# A minibinder against a Streptomyces SCP domain-containing protein

The binder covers a surface made of an exposed β-strand and its neighboring loops and helices. This surface belongs to the target, an SCP domain-containing protein from Streptomyces.

Target sequence, possibly one domain of the protein: MQVDPNELLKLENDARAKAGCNTPLAIDSKVQAAAQKLADDNVGVSHTGSDGSSVQDRLNAAGATYTASAENVSQGTDAAQGHFDRWMNSTGVHKANILNCSYSKTGIAVNGDRVVQVFTN

Starting 77-residue minibinder: QRPTSLRIRYDITPEGVEIEVNFFDANGRAIDSSSVSFPRSDARRVIRNIIRHIREAENDELRDQALRELEEILDLV

Predicted complex (target, then binder):
Amino acid sequence: MQVDPNELLKLENDARAKAGCNTPLAIDSKVQAAAQKLADDNVGVSHTGSDGSSVQDRLNAAGATYTASAENVSQGTDAAQGHFDRWMNSTGVHKANILNCSYSKTGIAVNGDRVVQVFTN
Amino acid sequence: QRPTSLRIRYDITPEGVEIEVNFFDANGRAIDSSSVSFPRSDARRVIRNIIRHIREAENDELRDQALRELEEILDLV
Repeated sequence: MQVDPNELLKLENDARAKAGCNTPLAIDSKVQAAAQKLADDNVGVSHTGSDGSSVQDRLNAAGATYTASAENVSQGTDAAQGHFDRWMNSTGVHKANILNCSYSKTGIAVNGDRVVQVFTN
Repeated sequence: QRPTSLRIRYDITPEGVEIEVNFFDANGRAIDSSSVSFPRSDARRVIRNIIRHIREAENDELRDQALRELEEILDLV
């Protein structure tokens, strides 16, 4: 199974709406470029790029403007639903990132069975 | 492929706060990770919201660990 980024985005926007958030996430080209940069690195599940870059470094290099950011990373052969379910049941910050109604921009990049999603306001 | 452990890293600076939670399988391989960065002025509000979502998660021992560690971070900000 390969993750469809559009399916993952729809699942997240449906969950945001059910939680009372009237701001859907939308793919932003600069945030997408930041997500893709990390996904293209073969670093496994990590927030640090092969060049030592942080999420903020990658966002800044892509020219994004933001005051808050977040990143979800997972690896597995599941479809989008499987990654979404793990994130929504996580004891980390995955669910809070998805449901944070201050975010409006996102990027979702896939490399094999690894998914990288970046969020900004 | 359920995680058996987690580690939380954080950085508190005048510019902001960053929190990263990494989940590992029984072989020590990272399988899920999440991070968030926000201005210092928002820190208590954002961390409290994170704690609220984690309390709503279905249980495991990792939830209790995450809550304890996040409450410690909340005390620092």

All structures and changes in binding described here are predictions, not measurements.

Initially, the binder's third strand, from Ile31 to Ser37, pairs through backbone hydrogen bonds with the target strand from Ser69 to Gln75. The binder's second strand meets target His47 and the loop containing target Thr91, Gly92 and Val93. Its helices also reach that loop, and the first extends to target Lys95, Ala96 and Leu99.

Each variant carries one binder mutation and is compared with the baseline, the best design so far. A mutation is carried forward only if it improves the prediction.

## p.Pro39His

Binder Pro39, in the third strand, grazes target Thr67. What does histidine do here?

Result: Predicted affinity falls, so proline stays. His39 also only grazes Thr67, and may give up proline's backbone rigidity for nothing in return.

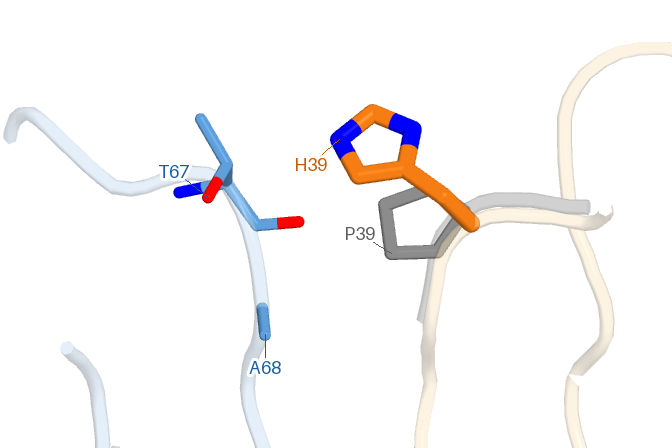
The p.Pro39His site, with the old side chain gray, the new one orange, and target Thr67 and Ala68 blue. These views use one predicted model apiece and draw its polar contacts as dashes; a bond that most other predictions lack is treated as absent in the text.

## p.Glu58Arg

Binder Glu58 sits in a loop, in marginal contact with target Asn89. How does reversing its charge affect the prediction?

Result: The mutation is predicted to be beneficial and joins the baseline. Arg58 merely brushes target Thr91 in this variant, so direct contacts do not explain the gain.

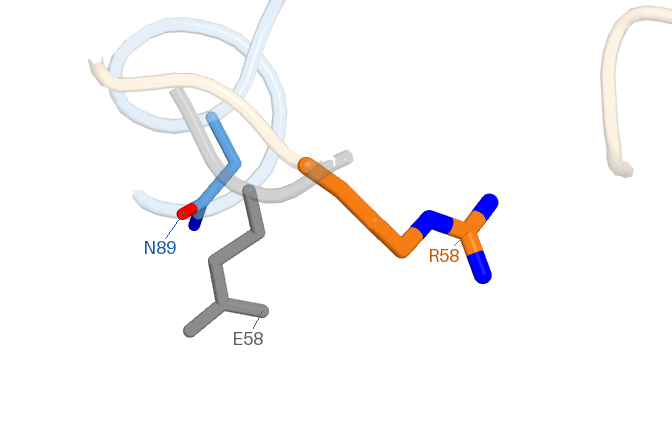
The p.Glu58Arg site beside target Asn89.

## p.Ala30Val

Binder Ala30, in the loop before the third strand, rests against target Val45. How does a larger hydrophobic side chain fare?

Result: This variant is a poorer predicted binder and is set aside. Val30 still meets Val45, and binder Ser34 gains a hydrogen bond to the backbone of target His94. Nothing in these contacts accounts for the decline, though a branched side chain may suit the loop less well.

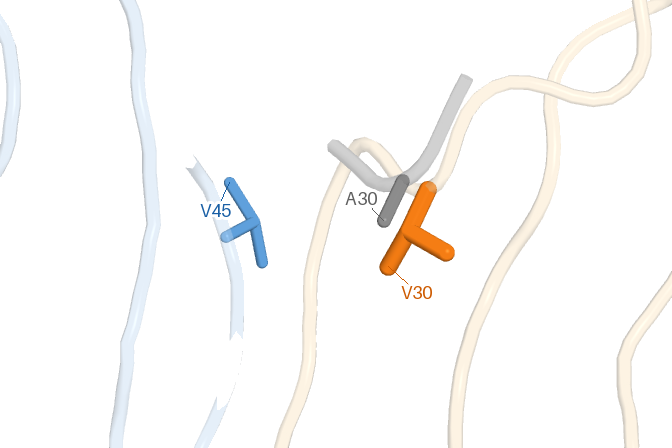
The p.Ala30Val site beside target Val45.

## p.His53Tyr

Binder His53, on the first helix, lies against target Lys95, Ala96 and Leu99. What follows from exchanging its ring for tyrosine's?

Result: The exchange is predicted to be neutral, and histidine remains. Tyr53 covers the same residues, which suggests that either ring offers an adequate face to this target helix.

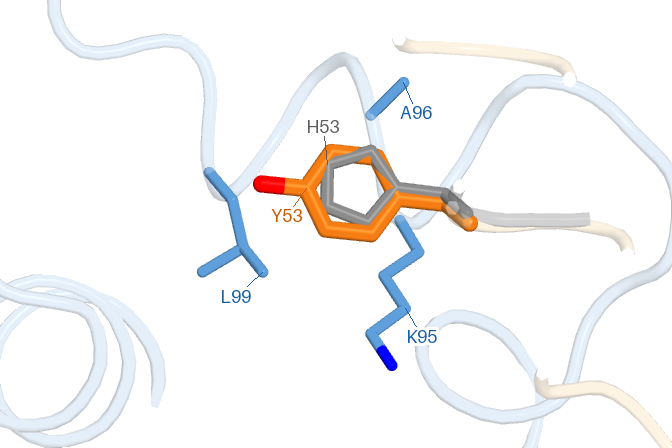
The p.His53Tyr site with target Lys95, Ala96 and Leu99.

## p.Leu70Phe

Binder Leu70, on the second helix, has no consistent contact with the target. What happens with phenylalanine?

Result: Predicted affinity rises, and Phe70 is carried forward. It reaches target Val93, plausibly extending the hydrophobic cover over that side chain. Binder Asp32 also shifts, trading its contact with target Ser74 and salt bridge to target Arg86 for packing against Arg86 and hydrogen bonds to target Trp87 and His94.

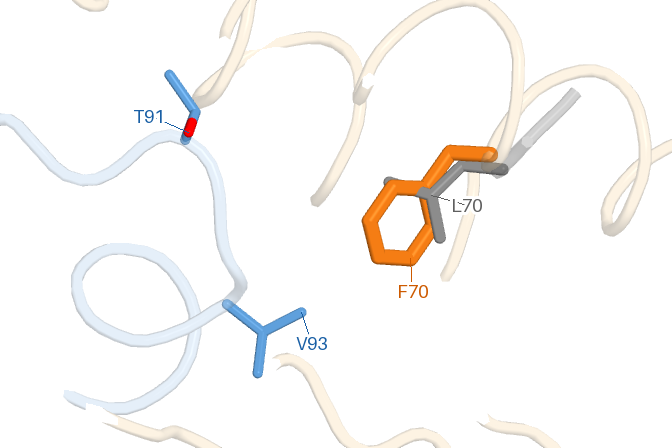
The p.Leu70Phe site with target Thr91 and Val93.

## p.Asp32Val

Binder Asp32, in the third strand, now leans on target Arg86 and hydrogen-bonds to target Trp87 and His94. How does valine, a common strand residue, compare?

Result: It is predicted to be strongly deleterious and is discarded. Val32 touches only His94, and its side chain cannot form hydrogen bonds. Contacts also rearrange nearby, with binder Val21 and Phe23 losing target Gly92. The site's polar chemistry apparently matters more than strand propensity.

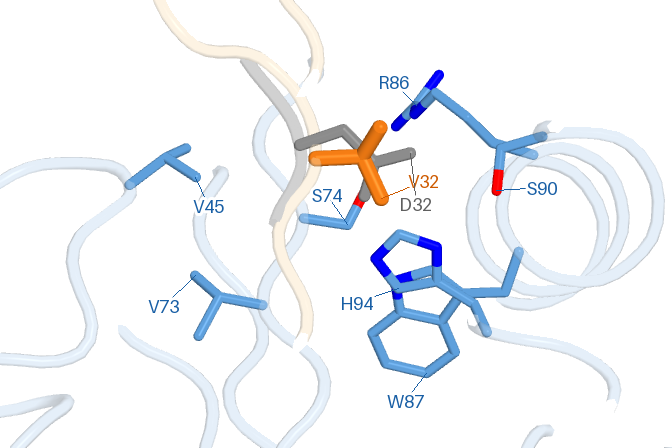
The p.Asp32Val site, with target residues including Arg86, Trp87 and His94.

## p.Asp32Gln

Binder Asp32 retains its contacts with target Arg86, Trp87 and His94 in the baseline. What about glutamine, which is polar but longer and uncharged?

Result: Predicted affinity falls steeply, and aspartate stays. Gln32 rests against Arg86 but lacks the hydrogen bonds to Trp87 and His94. Polarity alone seems insufficient, pointing to a need for aspartate's charge, its short reach, or both.

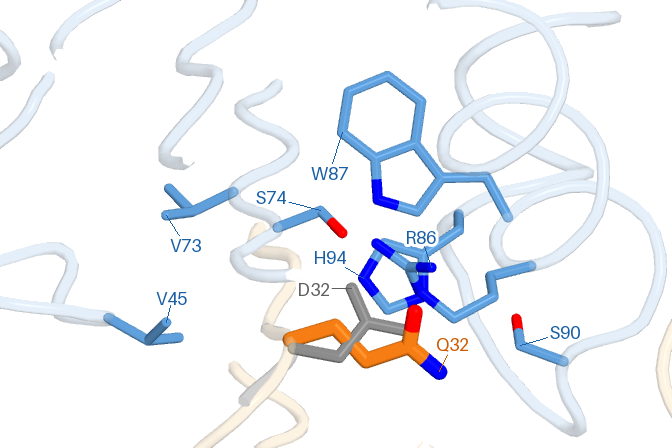
The p.Asp32Gln site, with target residues including Arg86, Trp87 and His94.

## p.His53Asp

The ring of binder His53 spans target Lys95, Ala96 and Leu99. What is the effect of placing an acid near that lysine?

Result: The mutation is predicted to diminish binding and is dropped. Asp53 touches Lys95 without forming a salt bridge and hydrogen-bonds to the Ala96 backbone, but no longer reaches Leu99. Binder Leu62 also loses target Thr91. Since tyrosine is tolerated, a broad packing surface probably counts for more here than an added hydrogen bond.

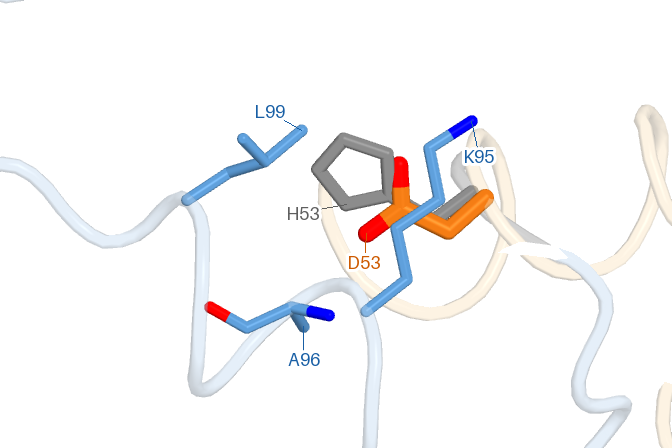
The p.His53Asp site with target Lys95, Ala96 and Leu99.

## p.Gly16Ala

Binder Gly16, in the second strand, makes no lasting target contact. Does adding a methyl group alter the prediction?

Result: Predicted affinity is essentially unchanged, so glycine remains. Ala16 is likewise away from the target, which probably explains the indifference.

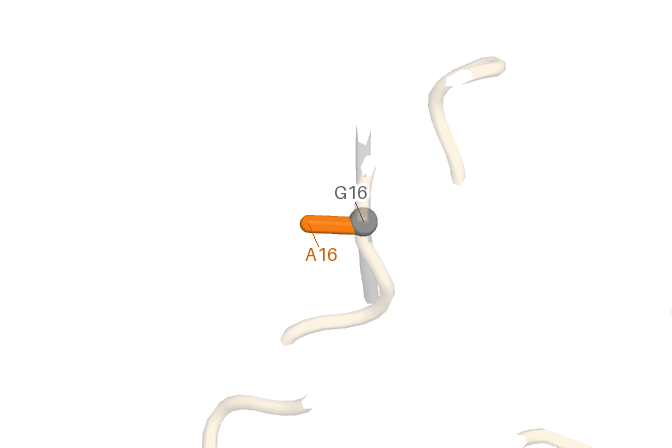
The p.Gly16Ala site, with no target residue close enough to draw.

## p.Glu20Gln

Binder Glu20, in the second strand, lies against target His47. What happens when the charge is removed but the shape is kept?

Result: The variant is about level by the score and is not adopted. Gln20 still meets His47, suggesting that this contact does not depend on charge. Binder Asp32 returns to its earlier arrangement with target Ser74 and Arg86.

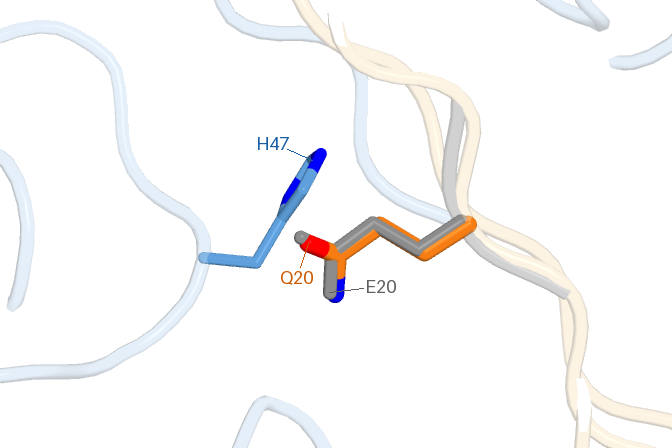
The p.Glu20Gln site beside target His47.

## p.Arg63Ser

Binder Arg63, on the second helix, only skims target Thr91 in the baseline. How does the much shorter serine perform?

Result: It is inferior by the score, and arginine is retained. Ser63 does settle against Thr91, but binder Leu62 and Ala66 lose that residue, and binder Val36 loses target Val93. Arginine may help indirectly by supporting the surrounding packing.

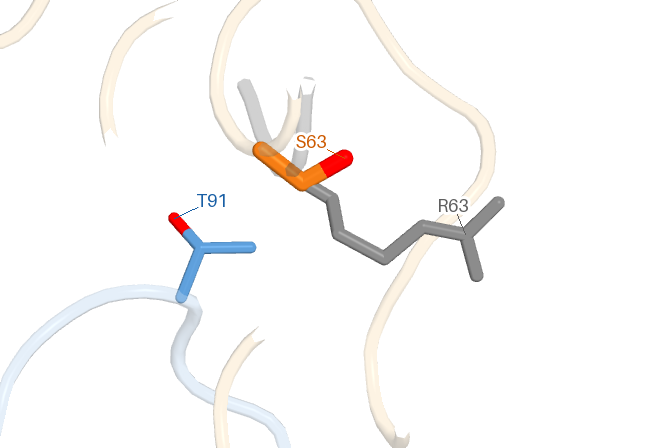
The p.Arg63Ser site beside target Thr91.

## p.Val21Leu

Binder Val21, in the second strand, sits against target Gly92. What does lengthening it to leucine do?

Result: Predicted affinity falls, leaving valine in place. Leu21 meets target Val93 instead, while binder Phe23 loses Gly92 and binder Ser34 loses its hydrogen bond to the Val93 backbone. New contacts appear, including bonds from Ser34 to target Asn72 and Asn97, but the longer side chain probably disturbs the fit of the target loop.

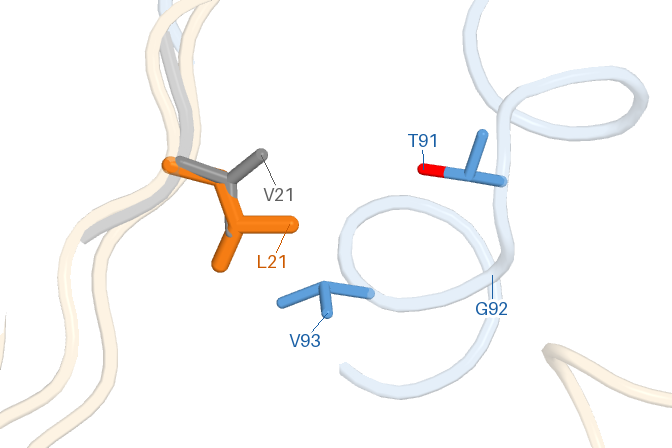
The p.Val21Leu site with target Thr91, Gly92 and Val93.

## p.Glu20His

Binder Glu20 contacts target His47. How does the design respond to a histidine facing that histidine?

Result: The mutation is predicted to be deleterious and is not kept. His20 still touches His47, and binder Asp32 shifts just as in the neutral glutamine variant, so the contacts leave the difference unexplained. A flexible side chain may fit better than a ring.

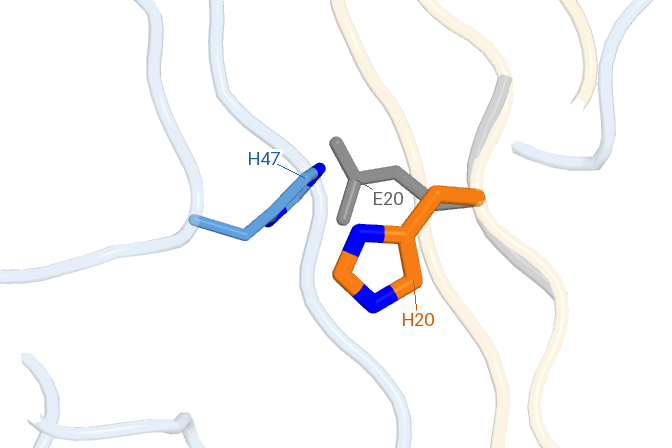
The p.Glu20His site beside target His47.

## p.Phe23His

Binder Phe23, in the second strand, presses against target Thr91, Gly92 and His94. What comes of a smaller, polar ring?

Result: Histidine is predicted to boost binding and enters the baseline. His23 replaces that packing with a hydrogen bond to Thr91, and binder Ile54 gains contact with Gly92. Binder Asp32 regains its salt bridge to target Arg86 while losing its bonds to target Trp87 and His94. A polar partner may suit Thr91 better, although these neighboring shifts could contribute.

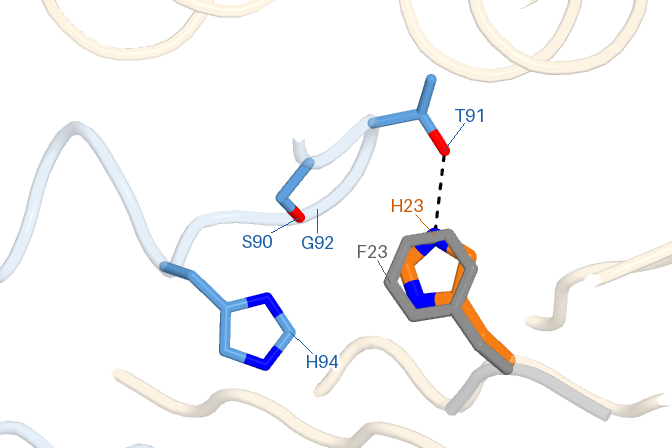
The p.Phe23His site with target Ser90, Thr91, Gly92 and His94.

## p.His23Asn

Binder His23 now hydrogen-bonds to target Thr91. How does asparagine, another polar residue, compare?

Result: The variant is a poorer predicted binder, so histidine stays. Asn23 keeps the bond to Thr91, but binder Ile54 loses target Gly92. The hydrogen bond seems to be only part of histidine's contribution, with the ring's bulk perhaps supporting nearby packing.

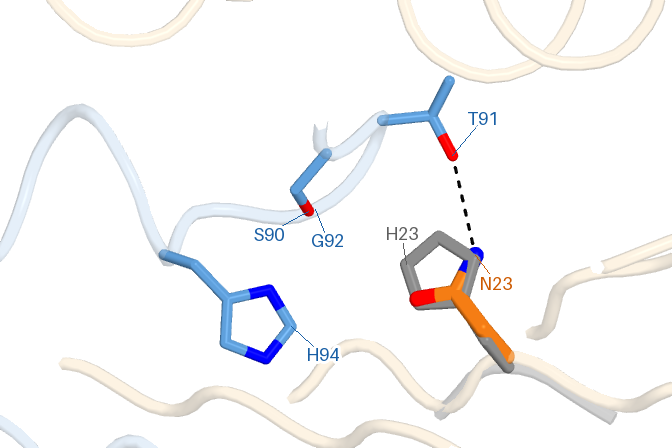
The p.His23Asn site with target Ser90, Thr91, Gly92 and His94.

## p.Ser34Tyr

Binder Ser34, midway along the third strand, nestles against target Val93 and His94. It hydrogen-bonds to the Val93 backbone and, through its own backbone, to target His47. What if the hydroxyl sits on a large ring?

Result: Predicted affinity falls sharply, and serine is kept. Tyr34 preserves the packing and the His47 bond but loses the bond to Val93. Backbone hydrogen bonds from binder Ile31 to target Arg86 and from binder Ser35 to target Asn97 also disappear. Despite some new contacts elsewhere, the ring probably crowds the center of the interface.

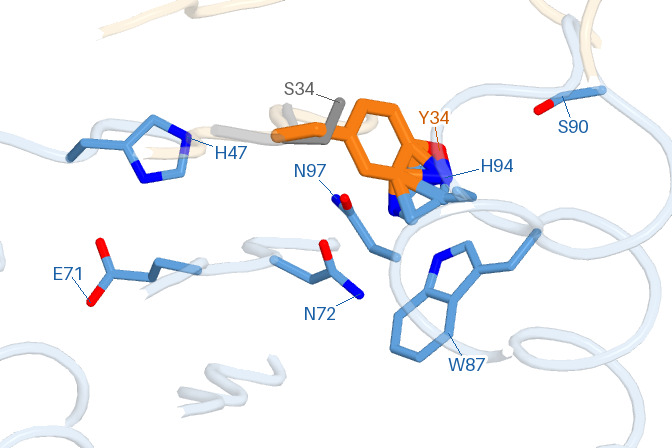
The p.Ser34Tyr site, with target residues including His47, His94 and Asn97.

## p.Arg55Glu

Binder Arg55, on the first helix, has no persistent target partner. What does charge reversal do at this position?

Result: It is predicted to be neutral and is not carried forward. Glu55 finds no partner either, so the charge here probably matters little. Elsewhere, binder Asp32 gains contact with target Ser74, and binder Ile31 loses its bond to target Arg86.

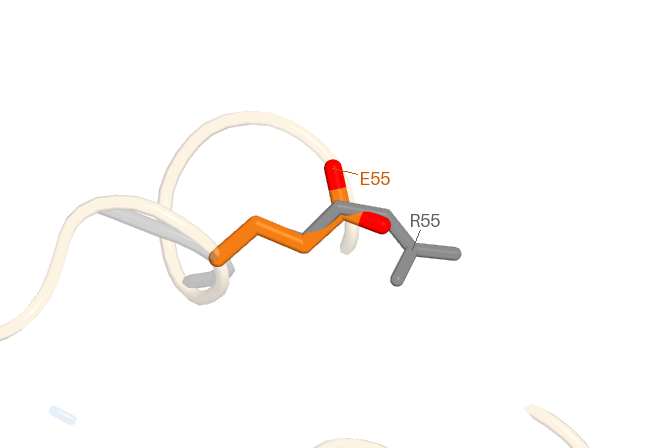
The p.Arg55Glu site, with no target residue close enough to draw.

## p.Asp32Arg

Binder Asp32 forms a salt bridge with target Arg86 in the baseline. How does a long, positively charged side chain fare?

Result: The variant is far inferior by the score and is rejected. It cannot be placed reliably on the target, so its contacts are unknown. Repulsion from Arg86 and added bulk are plausible causes, consistent with the preference for aspartate over valine and glutamine.

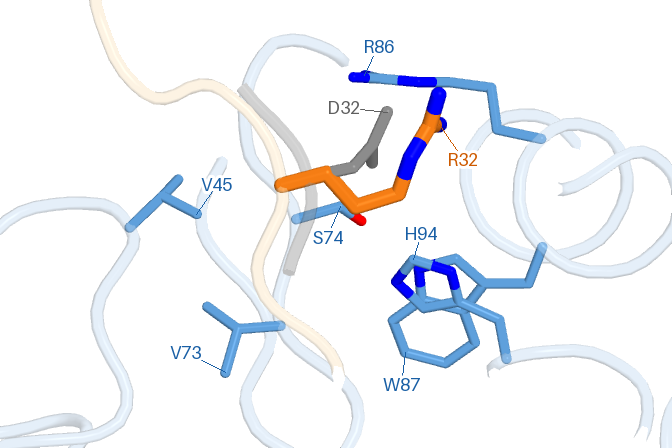
The p.Asp32Arg variant laid onto the baseline's pose, with target residues including Arg86, Trp87 and His94.

## The best design and what the target wants

The best design combines p.Glu58Arg, p.Leu70Phe and p.Phe23His. It is a far better predicted binder than the starting design, and its interface is modelled with confidence.

Final sequence: QRPTSLRIRYDITPEGVEIEVNHFDANGRAIDSSSVSFPRSDARRVIRNIIRHIREARNDELRDQALREFEEILDLV

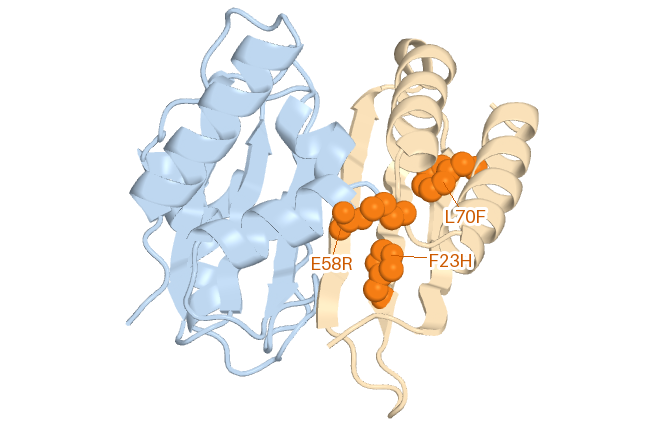
The whole final complex, with the target pale blue, the binder pale orange, and side chains that differ from the start as orange spheres.

The predictions favor a binder whose strand, at positions 31 to 37, pairs with the target's exposed strand. Its most sensitive tested positions are 32, which prefers a short, acidic aspartate near target Arg86, and 34, where a small serine bonds to the backbone of target Val93.

They also favor a close fit around the target loop from Thr91 to Val93. On the binder, that means a compact valine at 21, a hydrogen-bonding ring at 23 and a large hydrophobic ring at 70. A ring at binder position 53 suits the adjoining target helix. Arginine is preferred to serine at binder position 63 and to glutamate at 58, where it lies against target Asn89 in the final model. Binder position 20 accepts glutamate or glutamine beside target His47.

The predictions most strongly disfavor replacing binder Asp32 or putting a bulky ring in place of binder Ser34. They also argue against enlarging binder Val21 or Ala30, shrinking the rings at 23 or 53, and placing histidine at 20 or 39.